# Tuning a nanobody against a Streptomyces transcriptional activator

Our target is a transcriptional activator from Streptomyces, possibly just one domain of it: MITRIIDVAHTVATHRTPPGPHHNPSAARQAITTGLEADHTAEILYRAWMRLEAACGNRTGLHTAITRLQHINTTLDCSPEPETTQLINQLLKPTPHGETPHP

Our starting nanobody, numbered sequentially along its chain: QVQLQESGGGLVQPGGSLRLSCAASGRTFSSDLMSWFRQAPGKEREFVAVATRGNIKRFYADSVQGRFTVSRDDAKNTVYLQMNSLKPEDTAVYYCAIIAFYGLGGPEDYWGQGTQVTVSS

Folding the sequences together gives this model.
């Protein structure tokens, strides 16, 4: 089932995303890549990708993930899930309480 | 070397049906998105339909939902659009488009030359 493949990919990516004792960004990216090859419209995997890149401090990778999903949604005349919109806003916002995840 | 060739367009009466085909060559696209767009005279090109790998998911523009069916035959590297209950407002050039992916790298879009569909009495 494609849904099971997507769920497994999401679980592995989350397990390997920093922080945590089992983090491995390369393994997380591979899981996301494998899952997206099964379904390039699986928005949950784009969220996992955004979280991974943010956790790694990879601002270029974060923007790439956001841009790819926006391209797909715009091209297919689809709206993003509210959860995805909220996540993008969180990851791109300046920190409101003096904590900054950016340099 | 990638080429997309649409076929199956023509003139049809309102309420009629057509089946469009788009054969891809130069590369296999079995994991990529295979889609249809259309452009009516004086209007911007608009999304019509897309099929994911193996026809697991299919998405449609609201204007064609319930009347059009997209499908793909991954063994033939081909995508189809079955158009039923055609209306004059469906008159457009229909384009096949493939959104191709390279791991987590940016996508590349491939476009066909288009096939004319005219719905008129």
């Amino acid at each position: 089932m494609i849904t099971r493949i997507i769920d497994v990919a999401h679980t592995v990516a989350t397990h390997r995303t920093p922080p945590g004792p089992h983090h491995n960004p390369s393994a997380a990216r591979q899981a996301i890549t494998t899952g997206l090859e099964a379904d390039h419209t699986a928005e949950i995997l784009y969220r996992a990708w955004m979280r991974l890149e943010a956790a790694c401090g990879n601002r270029t990778g974060l923007h790439t993930a956001i841009t790819r999903l926006q391209h797909i949604n715009t091209t297919l005349d689809c709206s993003p899930e509210p959860e995805t919109t909220q996540l993008i806003n969180q990851l791109l916002k300046p920190t409101p309480h003096g904590e900054t995840p950016h340099p | 070397q990638v080429q997309l060739q649409e076929s199956g367009g023509g003139l049809v009466q309102p309420g009629g049906s057509l089946r469009l085909s788009c054969a891809a060559s130069g590369r296999t696209f079995s994991s990529d998105l295979m889609s249809w767009f259309r452009q009516a005279p004086g209007k911007e090109r608009e999304f019509v339909a897309v099929a994911t790998r193996g026809n697991i998911k299919r998405f449609y523009a609201d204007s064609v939902q319930g009347r059009f069916t997209v499908s793909r035959d991954d063994a033939k590297n081909t995508v189809y659009l079955q158009m039923n209950s055609l209306k004059p407002e469906d008159t457009a050039v229909y384009y096949c488009a493939i959104i191709a992916f390279y791991g987590l790298g940016g996508p590349e879009d491939y476009w066909g030359q288009g096939t004319q569909v005219t719905v008129s009495s």

The structures and binding effects here are all model predictions, and none is an experimental finding.

## 1. Positions 56 and 108

We swap isoleucine 56 to histidine and glutamate 108 to tyrosine, and predicted binding is improved. In CDR2, His56 keeps isoleucine's contact with target Ile2 and adds Asp39, a plausible partner for a polar ring. Position 108, in CDR3, has no lasting contact before or after. We can't divide the credit, and both swaps enter the template, our best design so far.

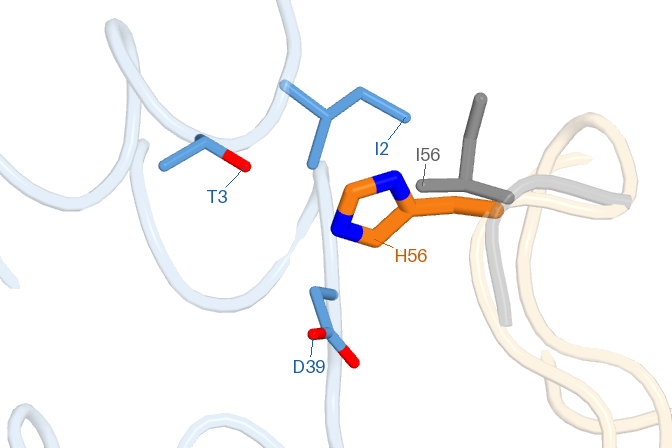
Isoleucine 56 to histidine near target Ile2, Thr3 and Asp39, with the old side chain gray, the new one orange and the target blue. The close-ups each come from a single predicted structure, whose polar contacts are dashed; the text goes by what most predictions agree on, which may be fewer bonds.

## 2. Positions 53 and 56

Take arginine 53 to tyrosine and histidine 56 to arginine: computed binding goes down sharply. In the template, CDR2's Arg53 hydrogen-bonds to the backbone of target Glu37 and rests against Ala38, while His56 meets Ile2 and Asp39. The variant can't be placed reliably, and either swap could be responsible.

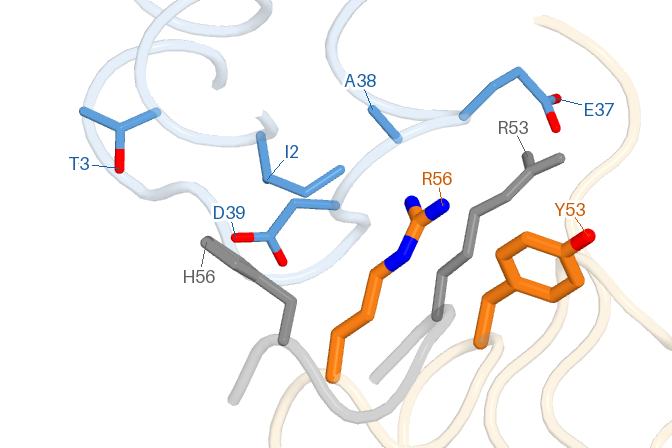
Histidine 56 to arginine and arginine 53 to tyrosine, with target Ile2, Thr3, Glu37, Ala38 and Asp39.

## 3. Position 102

With tyrosine 102 to glutamate, predicted binding is essentially unchanged. Neither side chain at this CDR3 position holds on to the target, which may explain the tolerance. Elsewhere, binder Phe59 loses target Leu76 and binder Pro107 loses target Arg68, at no evident cost. We keep the template.

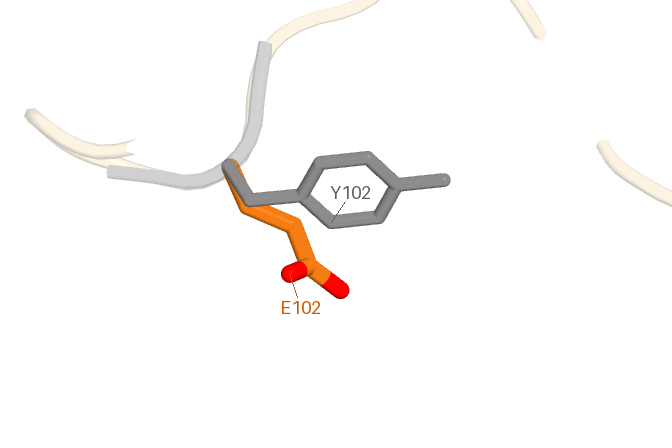
Tyrosine 102 to glutamate, with no target residue near enough to draw.

## 4. Positions 31 and 57

Serine 31 to histidine, with lysine 57 to tyrosine, gives a far poorer predicted binder. CDR1's Ser31 normally touches target Glu37 and hydrogen-bonds through its backbone to His40. CDR2's Lys57 forms a salt bridge with target Asp39 and a hydrogen bond with Thr41. Tyrosine can't supply that positive charge, but the variant's position is uncertain and both swaps remain suspects.

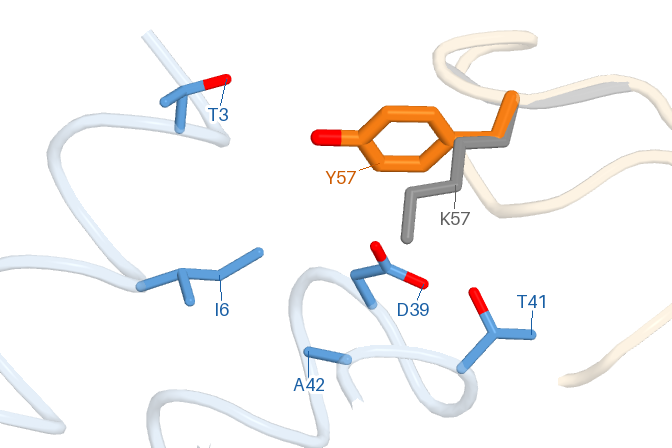
Lysine 57 to tyrosine, laid onto the template's pose, with target Thr3, Ile6, Asp39, Thr41 and Ala42.

## 5. Positions 50 and 107

This step swaps valine 50 to phenylalanine and proline 107 to glutamate, and it is predicted to diminish binding greatly. Val50, in CDR2, lies against target Leu76, and Pro107, in CDR3, against Arg68 and His71. Perhaps the large ring crowds the leucine, though no trustworthy arrangement emerges for us to check.

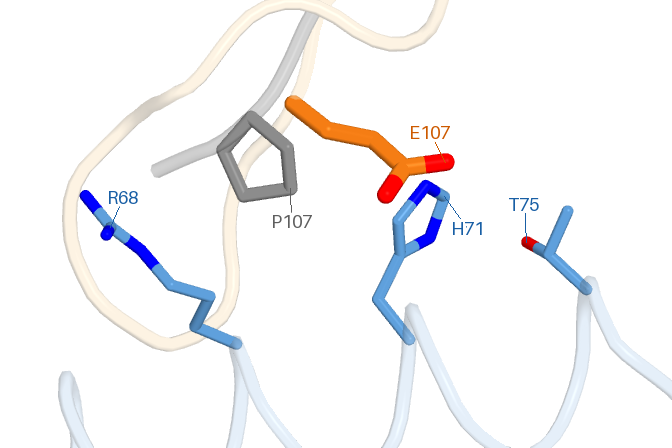
Proline 107 to glutamate, laid onto the template's pose, with target Arg68, His71 and Thr75.

## 6. Positions 59 and 102

Now we try phenylalanine 59 to glycine and tyrosine 102 to leucine. Predicted binding is heavily reduced, and the complex is poorly defined. CDR2's Phe59 spans target Thr41 and Leu76, and glycine has no side chain to fill that space. Since binder position 102 has no lasting contact, the missing ring is the likelier cause.

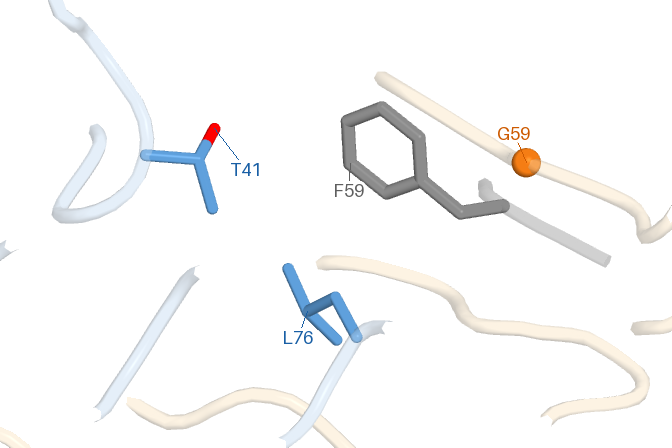
Phenylalanine 59 to glycine, with target Thr41 and Leu76.

## 7. Position 53

Arginine 53 to histidine, on its own, makes a much poorer predicted binder, with no dependable fit. Here we can blame one swap. Histidine is shorter and mostly neutral, so it probably can't match arginine's reach to the backbone of target Glu37, or its charge beside this acidic stretch.

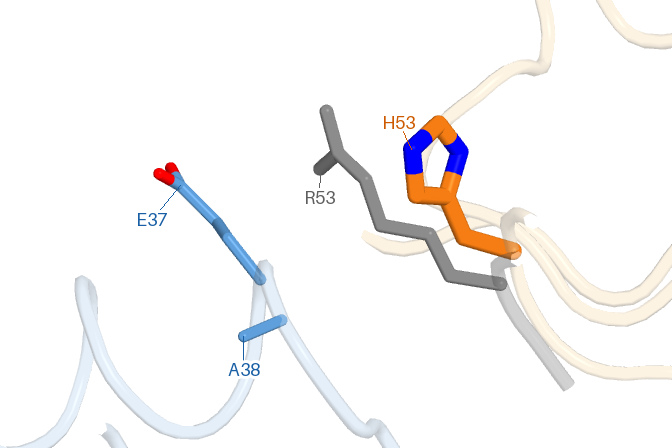
Arginine 53 to histidine, with target Glu37 and Ala38.

## 8. Positions 31 and 109

What about serine 31 to tyrosine and aspartate 109 to glutamate? Computed binding goes down a long way. Tyr31 keeps the backbone hydrogen bond to target His40 but loses Glu37, and CDR3's Glu109 still hydrogen-bonds to target His71. Binder Phe59 and Leu104 lose target Leu76 and Arg29, respectively. Larger side chains may shift the fit, but these changes don't fully explain the drop.

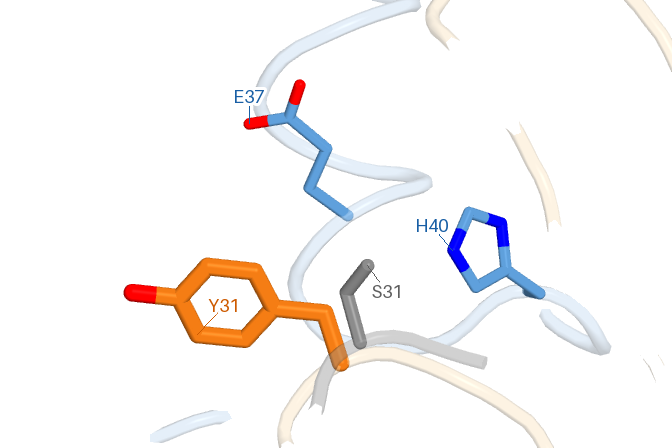
Serine 31 to tyrosine, with target Glu37 and His40.

## 9. Positions 105 and 107

Glycine 105 to serine, with proline 107 to asparagine, is predicted to boost binding. In the template, Gly105 hydrogen-bonds through its backbone to target Arg68, and Pro107 lies against Arg68 and His71. Now Ser105 only grazes Arg68 and Asn107 only grazes His71, while binder Gly106 gains a backbone hydrogen bond to Arg68. CDR3 may settle more comfortably, though the contacts leave the gain unexplained. Both swaps join the template.

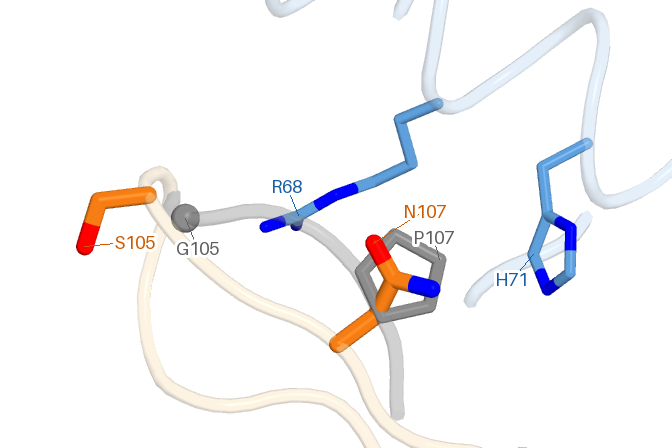
Proline 107 to asparagine and glycine 105 to serine, with target Arg68 and His71.

## 10. Position 106

Swap glycine 106 to leucine, and predicted binding stays about level. Leucine keeps the hydrogen bond to target Arg68, which makes sense for a bond made by the backbone, although binder Leu104 loses its own bond to that arginine. The template retains glycine.

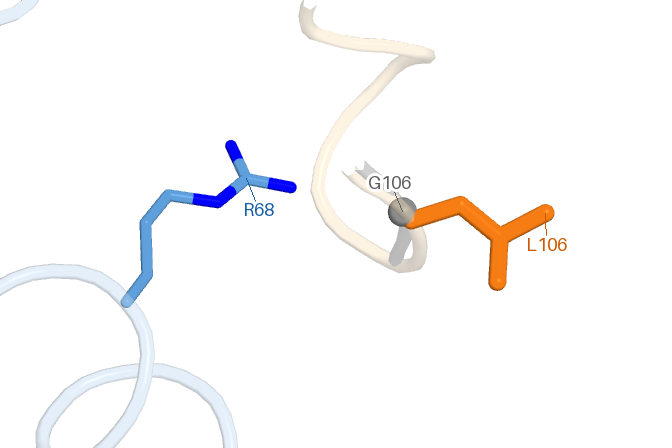
Glycine 106 to leucine, with target Arg68.

## 11. Positions 31 and 102

For serine 31 to asparagine and tyrosine 102 to arginine, predicted binding is greatly reduced, and the placement becomes unreliable. The template's Ser31 sits by target Glu37 and His40, where room may be limited. Its Tyr102 now brushes target Arg68, so an arginine there might be repelled. We can't separate these possibilities.

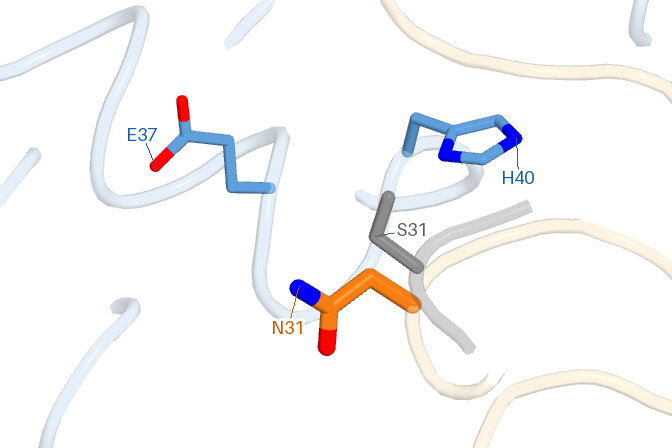
Serine 31 to asparagine, with target Glu37 and His40.

## 12. Position 50

Valine 50 to threonine gives a better predicted binder. Threonine has nearly valine's shape, with a hydroxyl replacing a methyl, and it keeps the contact with target Leu76. Binder Phe59 also picks up target Cys78, suggesting a small, useful adjustment in the fit. Thr50 goes into the template.

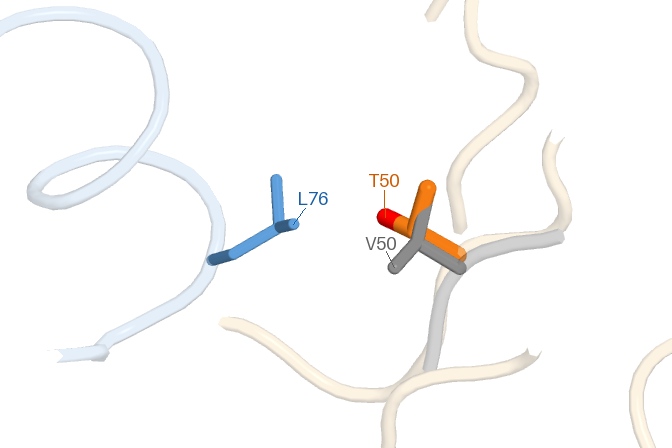
Valine 50 to threonine, with target Leu76.

## 13. Positions 57 and 101

We pair lysine 57 to asparagine with phenylalanine 101 to tyrosine, and computed binding goes down steeply. Asparagine can't form lysine's salt bridge to target Asp39. CDR3's Phe101 nestles among target His40, Arg68 and Ile72, where an added hydroxyl might not fit. With no convincing complex, both explanations remain inferences.

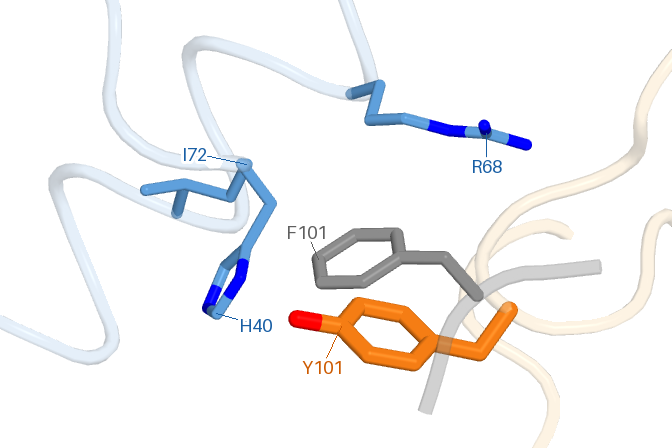
Phenylalanine 101 to tyrosine, with target His40, Arg68 and Ile72.

## 14. Positions 32 and 105

Aspartate 32 to arginine, plus serine 105 to arginine, is predicted to diminish binding severely, leaving the nanobody's position unresolved. The original residues make only glancing contacts, CDR1's Asp32 with target His40 and Ser105 with target Arg68. Two long, positive side chains may suit this neighborhood badly, particularly near Arg68.

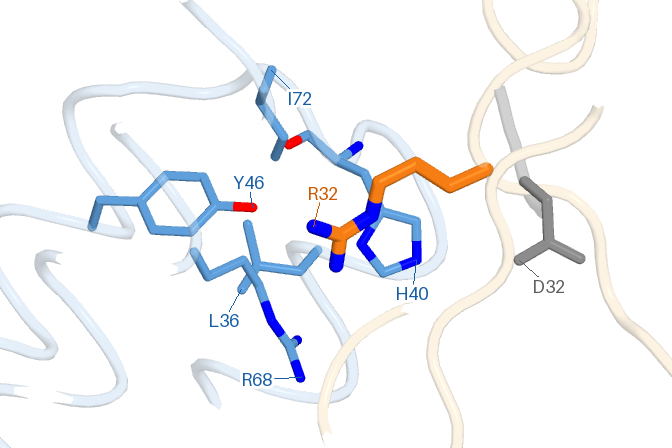
Aspartate 32 to arginine, laid onto the template's pose, with target Leu36, His40, Tyr46, Arg68 and Ile72.

## 15. Positions 101 and 106

Here we swap phenylalanine 101 to isoleucine and glycine 106 to glutamate. The result is a far poorer predicted binder that finds no clear seat. Isoleucine lacks the flat ring that meets target His40, Arg68 and Ile72. Binder position 106 tolerates leucine, which points suspicion at 101, but glutamate's charge could matter too.

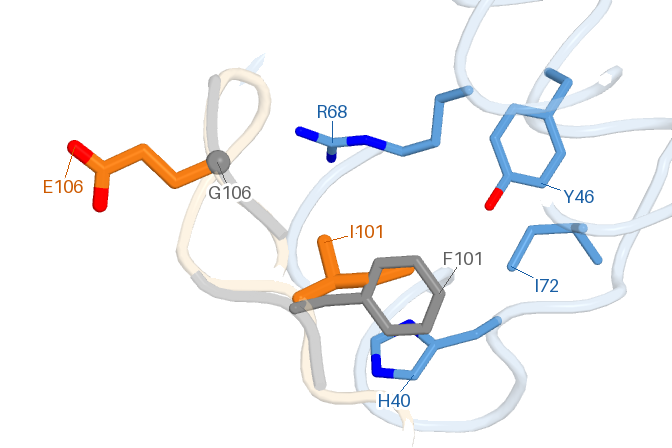
Phenylalanine 101 to isoleucine and glycine 106 to glutamate, with target His40, Tyr46, Arg68 and Ile72.

## 16. Positions 53 and 109

With arginine 53 to threonine and aspartate 109 to glutamate, predicted binding is markedly reduced. Thr53 gives up target Glu37 and Ala38 and just skims Ile2, while Glu109 keeps the bond to target His71. Binder Ser31 trades its backbone bond to target His40 for other hydrogen bonds to His40 and the Leu36 backbone. Binder Phe101 leaves target Arg68 and Ile72 for Leu36. Losing the arginine may let the interface slip, though the glutamate could contribute.

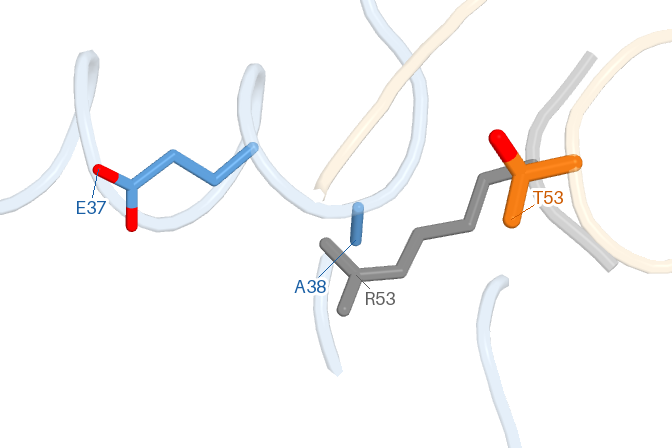
Arginine 53 to threonine, with target Glu37 and Ala38.

## 17. Positions 57 and 104

Take lysine 57 to glutamine and leucine 104 to lysine, and computed binding goes down drastically, with no credible fit. Glutamine lacks the charge to pair with target Asp39. CDR3's Leu104 sits among target Arg29, Ile32, Thr33 and Trp49, a largely nonpolar site flanked by positive charge and probably unwelcoming to lysine. Either swap could do the damage.

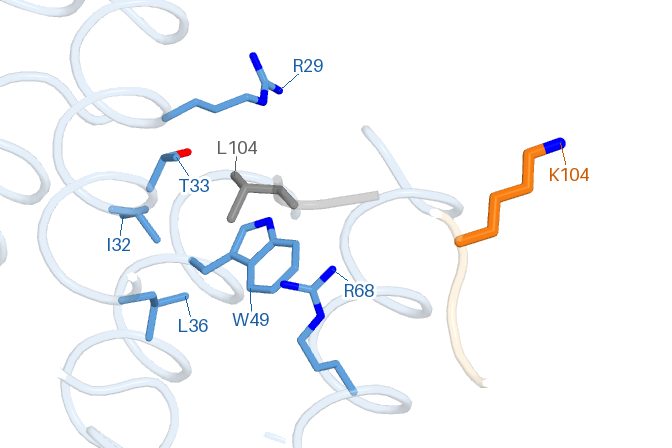
Leucine 104 to lysine, laid onto the template's pose, with target Arg29, Ile32, Thr33, Leu36, Trp49 and Arg68.

## What this target wants

Our best design is the template from step 12: QVQLQESGGGLVQPGGSLRLSCAASGRTFSSDLMSWFRQAPGKEREFVATATRGNHKRFYADSVQGRFTVSRDDAKNTVYLQMNSLKPEDTAVYYCAIIAFYGLSGNYDYWGQGTQVTVSS

It carries Thr50, His56, Ser105, Asn107 and Tyr108. It is a far better predicted binder than the start, and its interface is modelled with confidence.

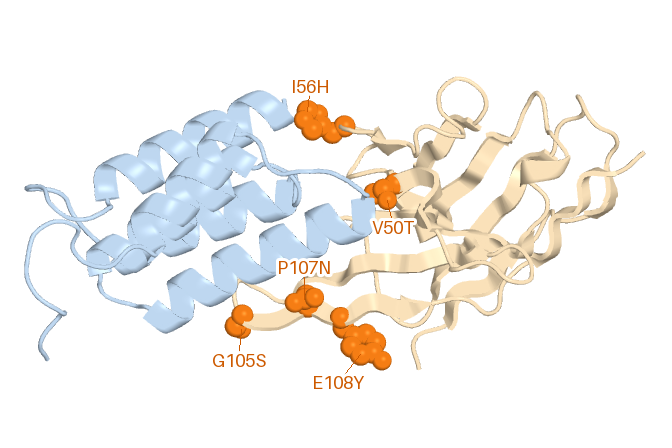
The final complex, with the target pale blue, the binder pale orange and side chains that differ from the start as orange spheres.

The predictions favor positive charge facing the target's acidic stretch: binder Arg53 at Glu37 and Lys57 at Asp39, with His56 alongside. Arg53 has the clearest support, since one of its replacements is tested alone.

They also favor keeping the nonpolar contacts. Binder Phe101 lies against target His40, Arg68 and Ile72, and binder Leu104 against Ile32 and Trp49. Around target Thr75 and Leu76 sit the binder's framework Phe37 and Phe47, together with Ile99, Phe59 and a compact threonine at 50. The CDR3 backbone at 103, 104 and 106 hydrogen-bonds to target Arg68, and binder Asp109 bonds to target His71.

As for what to avoid, the predictions argue against replacing binder Arg53 and, less firmly because those swaps come in pairs, against uncharging Lys57, enlarging Ser31, Thr50 or Asp109, altering Phe59 or Phe101, and adding positive charge near target Arg68.